# Designing a minibinder for a Clostridium LytTR family protein

The target was a LytTR family response regulator from Clostridium, or possibly a single domain of it.

Target sequence: MKDERIYILNPDEISFFYSEKGKVFAQTHNLIYEIKEKLYKLEENLKGTSFVRISKSAIANVDKIKNLEILFNRNMCINFFDGKQEYISRRYMKKIREYLNIGGK

Starting design, a 63-residue minibinder: QKKKKKRRKRLRKRVRRIAEKFAKENGEELVKIKFIDDGFVLLFFKDPDGKKIYFLIIINEEE

The site centred on a target strand running from R5 to L9. Beside it lay a largely hydrophobic patch formed by P11, I14, F17, L46 and F51, with charged residues such as E4, K36 and E37 around the margins. In the starting design, the binder's third strand paired with the target strand, while its first helix lay over target E4, I6 and I8.

Each candidate was made from the best design so far, called the working design, and compared with it. All structures and effects described here are model-based predictions, and none was tested experimentally.

## The binder's first and third strands

The first candidate changed K to G at binder position 34, where the lysine had rested against target N45. It was predicted to bind more loosely than the working design and was dropped. The complex could not be modelled reliably. Glycine removes the side chain and makes a strand more flexible, and either effect may have contributed.

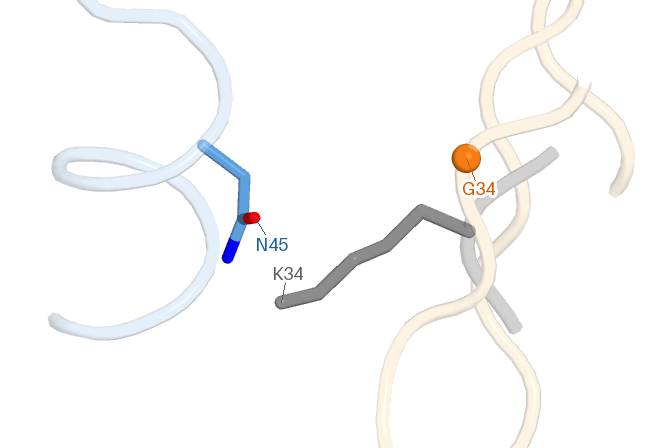
K to G at position 34 beside target N45, with the old side chain gray, the new one orange and target residues blue. In every panel, a dashed line is a polar contact in that particular model; only those that persist from model to model count as bonds in the text.

Next came I to Y at position 57. The isoleucine had paired through its backbone with target Y7 and packed against L9 and Y33. Predicted affinity was roughly maintained, and the mutation was not adopted. Tyrosine kept the backbone bond and the Y33 contact but lost L9, suggesting some freedom of side chain as long as the strands stayed paired.

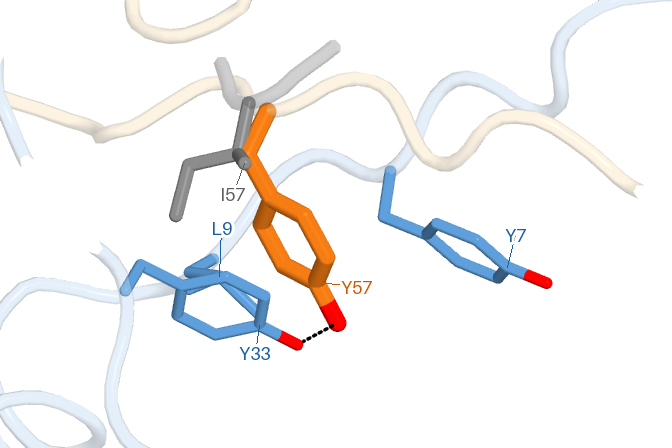
I to Y at position 57, with target Y7, L9 and Y33.

The neighbouring binder residue, which leaned on target E4 and I6, was changed from I to M at position 58. The prediction placed this candidate below the working design, so isoleucine stayed. No dependable binding arrangement emerged. Methionine is hydrophobic but flexible, and may have supported the strand less well than a β-branched residue.

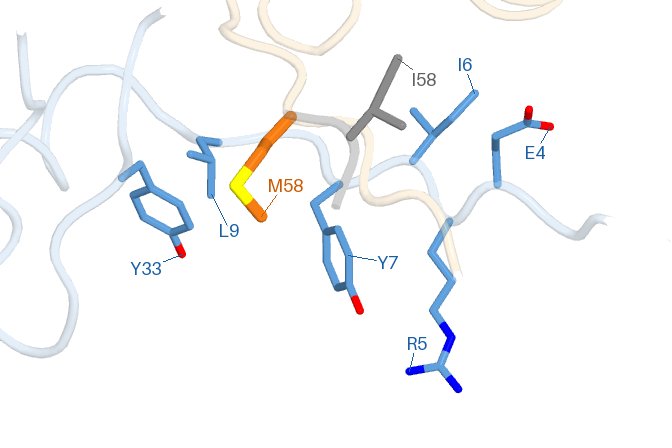
I to M at position 58, with target E4, I6 and their neighbours.

The same isoleucine was then replaced by a polar residue, I to Q at position 58. In this variant the modelled interaction was greatly weakened, and it was discarded. Its placement on the target was again uncertain. Glutamine lacks both β-branching and a hydrophobic tip to lay against target I6, which could explain why it fared worse than methionine.

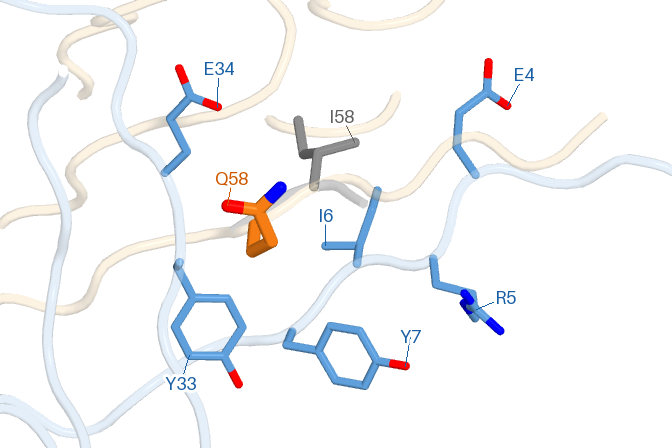
I to Q at position 58, overlaid on the earlier design's pose, with target E4, I6 and nearby residues.

Another candidate changed I to K at position 36, where the first strand had packed against target E37 and N45. Binding was expected to decrease, and the working design was retained. The model gave no trustworthy complex. A positive charge near E37 might seem attractive, but it apparently did not make up for losing a compact, strand-favoring side chain.

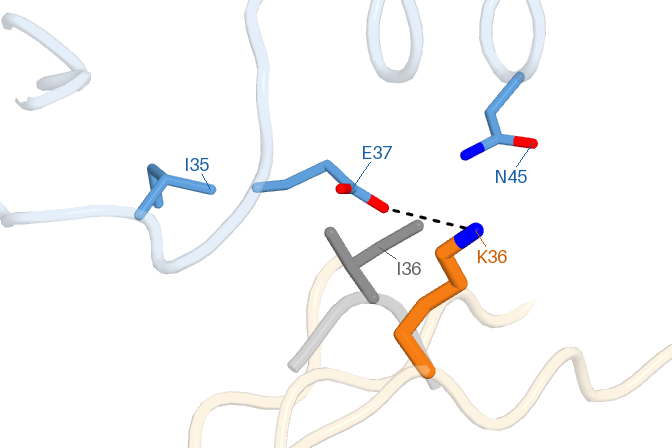
I to K at position 36, with target I35, E37 and N45.

## The hydrophobic patch and the paired strand

The mutation F to Y at position 55 altered a residue that had bonded to the backbone of target L9 and packed against P11, I14, F17, L46 and F51. The candidate was predicted to bind more tightly and became the working design.

The binder shifted on the target. Y55 now lay against target I8 and N10, binder L56 took over the backbone bond to L9, and binder Y54 gained a contact with T49. The strand pairing had in effect slipped by one residue, perhaps because the added hydroxyl suited the surroundings of N10 better than the hydrophobic patch. The move also cost some packing on target I35, K36 and E37, and left binder D37 near the like charge of E37.

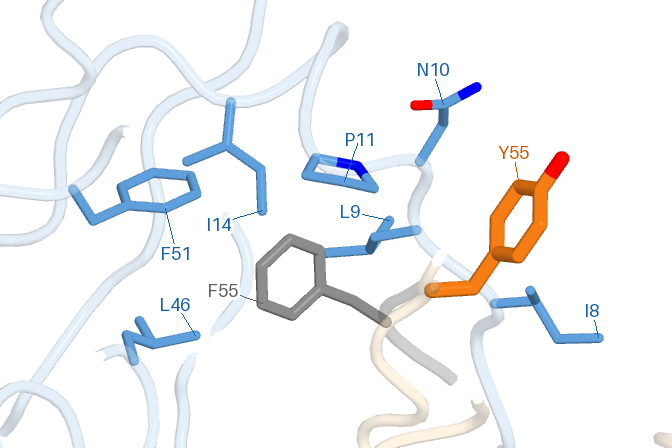
F to Y at position 55, with target I8, L9, N10 and the patch around P11.

Four mutations were then combined: R to K at position 7, F to W at 40, Y to F at 54 and E to L at 61. Binder R7 had formed a salt bridge with target E4, and binder E61 had sat near that same negative charge. F40 had touched target L42, and Y54 had touched P11 and T49. Predicted affinity fell sharply, and the set was rejected. With no reliable structure and several simultaneous changes, the loss could not be assigned to any one of them.

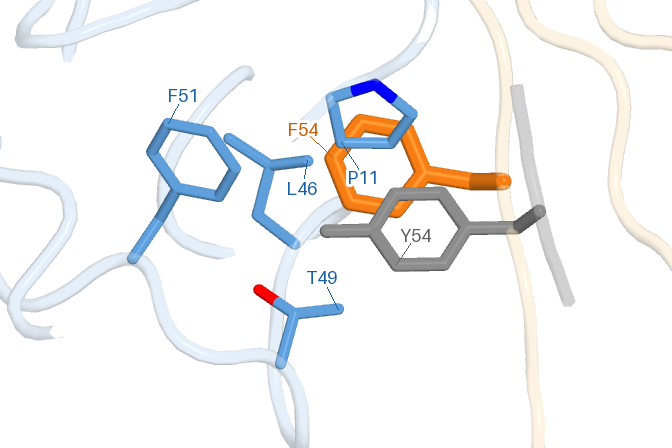
Y to F at position 54, with target P11, L46, T49 and F51.

A single mutation, Y to S at position 54, removed the ring that had rested on target P11 and T49. The prediction put it far below the working design, and tyrosine was kept. The complex could not be placed with confidence. Serine is probably too small to cover this edge of the patch.

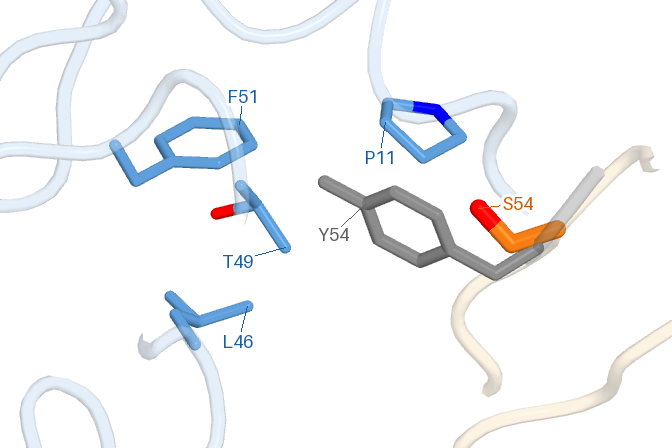
Y to S at position 54, with target P11, L46, T49 and F51.

In the binder's helix, R to N at position 14 shortened a side chain that had packed against target I6. The computed interaction was weakened, and the mutation was not kept. Asparagine only grazed I6, although contacts appeared between binder F40 and target I35 and between binder N60 and target Y7. Arginine's long aliphatic stem probably supplied reach that asparagine lacked.

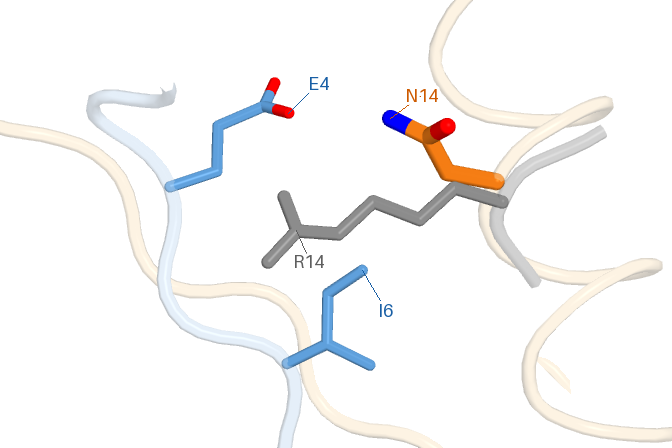
R to N at position 14, with target E4 and I6.

The next mutation was I to V at position 58. Since the shift, this isoleucine had paired with the backbone of target Y7 and packed against L9 and I35. Binding was expected to stay about level, so the working design was unchanged. Valine preserved all these contacts, and binder F40 gained packing on target I35 and E37. A smaller β-branched hydrophobic residue appeared sufficient.

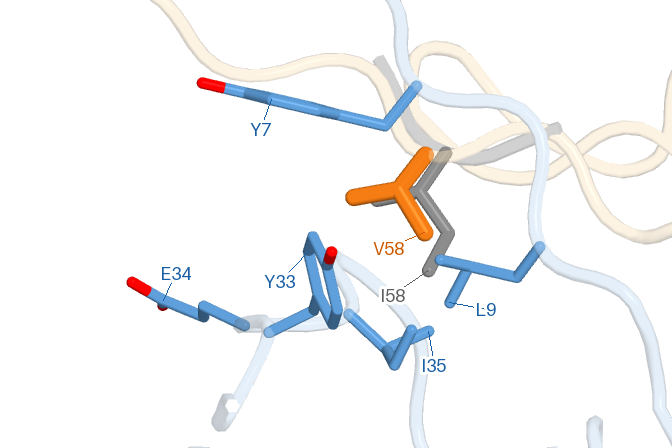
I to V at position 58, with target Y7, L9, I35 and their neighbours.

## Polar margins and the strands between them

The mutation D to N at position 37 concerned the binder aspartate lying close to target E37. The candidate was predicted to be a tighter binder and was carried forward. Asparagine formed hydrogen bonds to E37 and to the backbone of target K36. Elsewhere, binder F40 gained target I35, while binder I18 lost target I8. The likely benefit was exchanging a repulsive charge for a hydrogen-bond donor of nearly the same size.

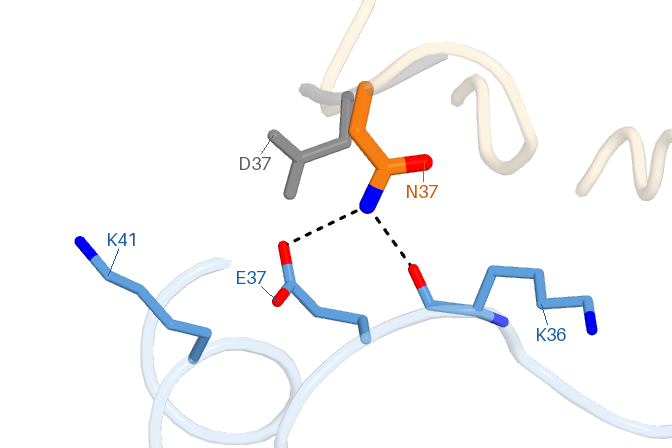
D to N at position 37, with target K36, E37 and K41.

Another candidate combined I to L at position 57, I to V at 58, N to H at 60 and E to N at 62. I57 had touched target I8, while I58 had paired with Y7 and packed on L9, Y33 and I35. N60 had paired with target R5. E62 had bonded to the backbone of target D3 and formed a salt bridge with R5. Predicted affinity increased, and all four mutations entered the working design.

L57 reached both I6 and I8, and V58 kept Y7 and L9. H60 retained its pairing while adding packing on Y7 and a hydrogen bond to the backbone of target E34. N62 merely rested on D3, and binder R7 came near the like charge of target K2. The added contacts at 57 and 60 plausibly outweighed the losses, but neither mutation was tested alone.

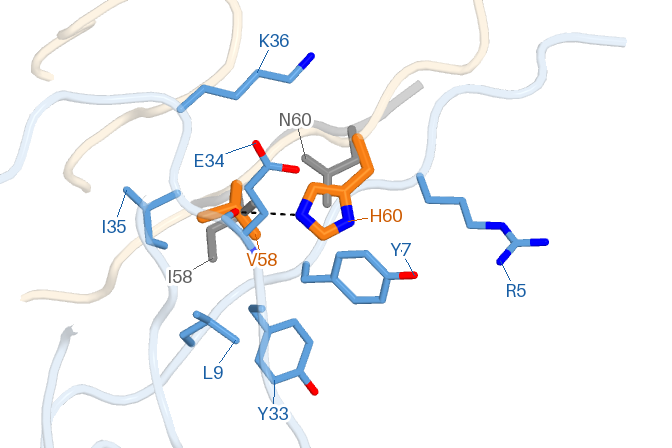
I to V at position 58 and N to H at 60, with target R5, Y7, L9, E34 and nearby residues.

A further set comprised R to K at positions 7 and 14, L to F at 56 and V to E at 58. Both arginines had formed salt bridges with target E4, and R14 had also touched I6. L56 and V58 had paired with the target strand, with L56 packing on P11, I14 and F17, and V58 on L9. This candidate was predicted to fall far below the working design and was set aside.

Both salt bridges disappeared, as did the bond from binder H60 to target E34. E58 placed a charge against target L9 and Y33, while F56 extended to L46 and F51 and a few contacts formed elsewhere. The lost salt bridges and the charge in hydrophobic surroundings were plausible causes, though they could not be separated.

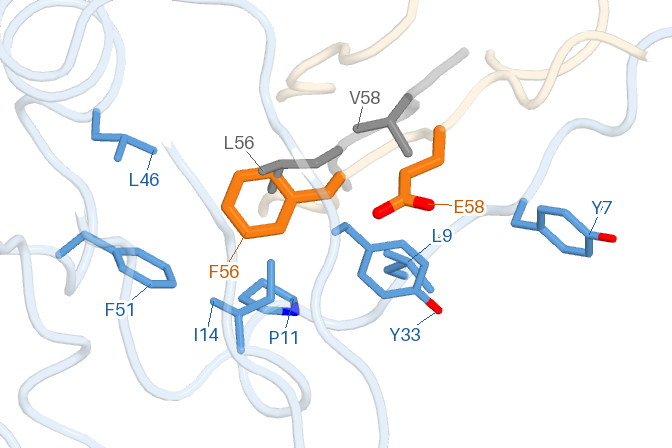
L to F at position 56 and V to E at 58, with target Y7, L9, Y33 and the patch around P11.

## The flanks of the interface

The mutation I to L at position 36 replaced a residue that now only brushed target E37 and N45. The modelled interaction was weakened, and isoleucine remained. Leucine packed on N45 and binder R7 moved away from target K2, so the contacts did not explain the loss. As with lysine earlier, losing β-branching may have unsettled the binder's own strand.

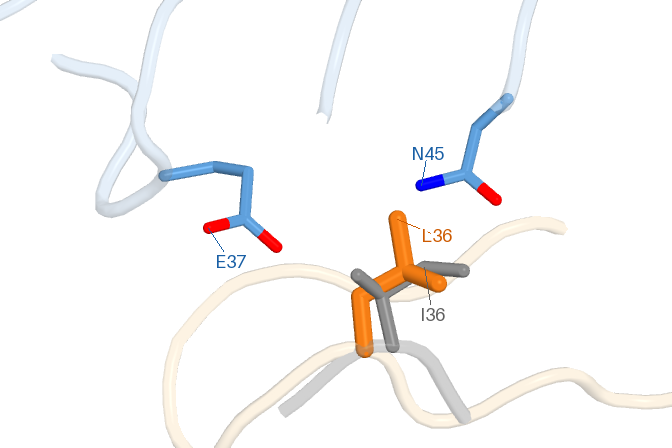
I to L at position 36, with target E37 and N45.

Next, K to R at position 6 was combined with Y to M at 54, L to I at 57 and I to V at 59. Binder K6 had made no lasting target contact. Y54 had packed on target P11 and T49, L57 on I6 and I8, and I59 on I6. Binding was expected to decrease, and the combination was dropped.

R6 still made no steady contact and V59 kept I6, but M54 traded its partners for target L46, and I57 only skimmed the target strand. Binder L56 lost target I14, while binder I18 regained I8. Poorer packing around 54 and 57 was a possible, unproven explanation.

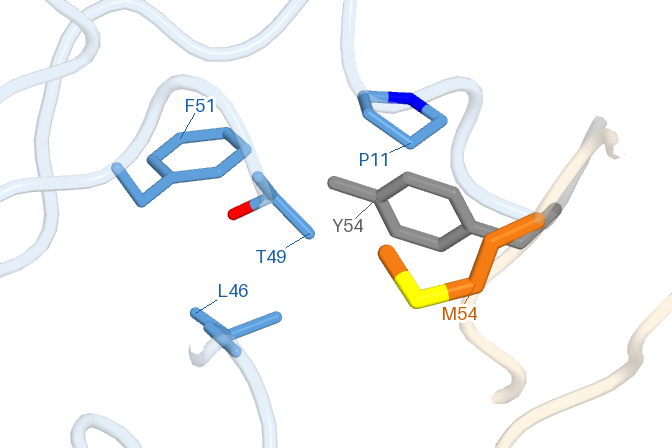
Y to M at position 54, with target P11, L46, T49 and F51.

On the second strand, F to Y at position 44 altered a residue with no persistent target contact. The candidate was predicted to be on par with the working design and was not adopted. Tyrosine made only glancing contact with target N45, consistent with a peripheral position.

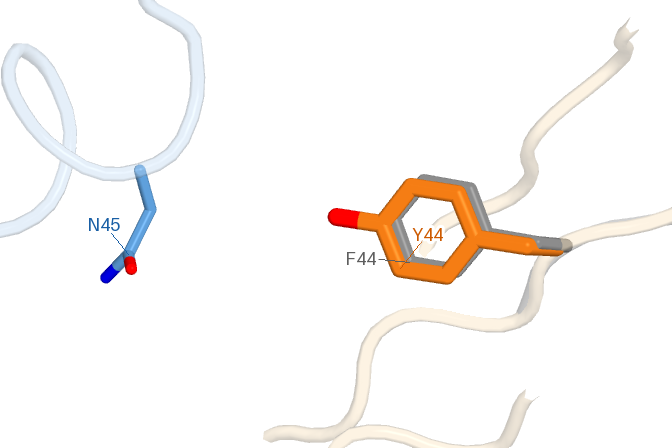
F to Y at position 44, with target N45.

The mutation I to V at position 59 was then tried alone, at the residue packed against target I6. Predicted affinity was essentially maintained, and isoleucine stayed. Valine touched target E4 as well as I6, and binder N62 gained a hydrogen bond to R5. Either β-branched residue seemed adequate, making this mutation an unlikely sole cause of the earlier combination's decline.

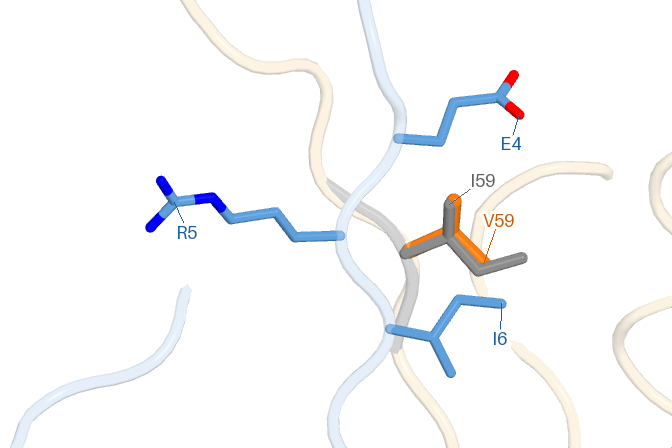
I to V at position 59, with target E4, R5 and I6.

The mutation F to V at position 40 removed a ring that had packed against target I35 and L42. The prediction placed it about level with the working design, which was retained. Valine touched target I35 and K36. Binder L56 exchanged target P11 and I14 for L9, while binder V58 gained I35 and binder L42 gained N45. These small rearrangements may have offset one another.

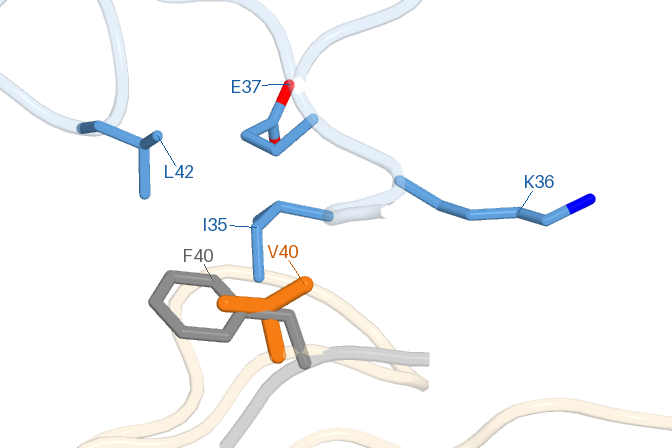
F to V at position 40, with target I35, K36, E37 and L42.

## The interface as a whole

The best design carried F to Y at position 55, D to N at 37, I to L at 57, I to V at 58, N to H at 60 and E to N at 62. It was predicted to bind far better than the starting design, with a confidently modelled interface.

Final design: QKKKKKRRKRLRKRVRRIAEKFAKENGEELVKIKFINDGFVLLFFKDPDGKKIYYLLVIHENE

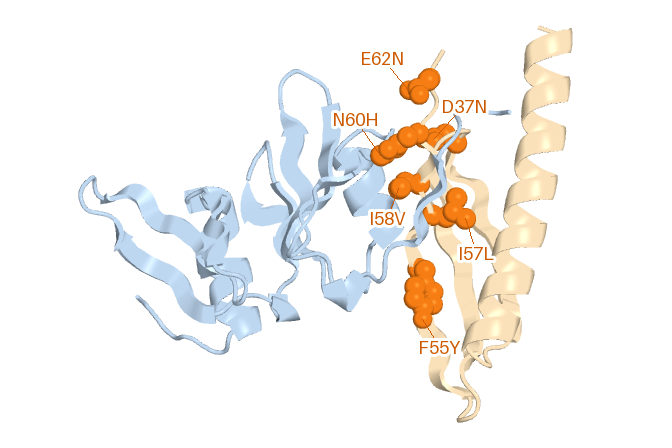
The whole final complex, with the target pale blue, the binder pale orange and side chains that differ from the start as orange spheres.

The predictions favored a binder that extended the target's sheet, with binder L56, V58 and H60 pairing with target L9, Y7 and R5. Hydrophobic side chains surrounded this pairing: L56 in the patch of P11, I14 and F17, valine or isoleucine at 58 against L9, and residues 57 and 59 over I6, supported by binder I18 and F22. Tyrosine was favored at 54, against target P11 and T49, and at 55, against I8 and N10.

At the margins, the predictions favored long arginines at 7 and 14 facing target E4, lysine at 34 beside N45, isoleucine at 36, and neutral asparagine at 37 near target K36 and E37. Positions 40 and 44 tolerated the substitutions tried singly. The features to avoid, on this computed evidence, were much smaller side chains at 14, 34 and 54, loss of β-branching at 36 or 58, polar or charged residues at 58, and an acidic residue facing target E37.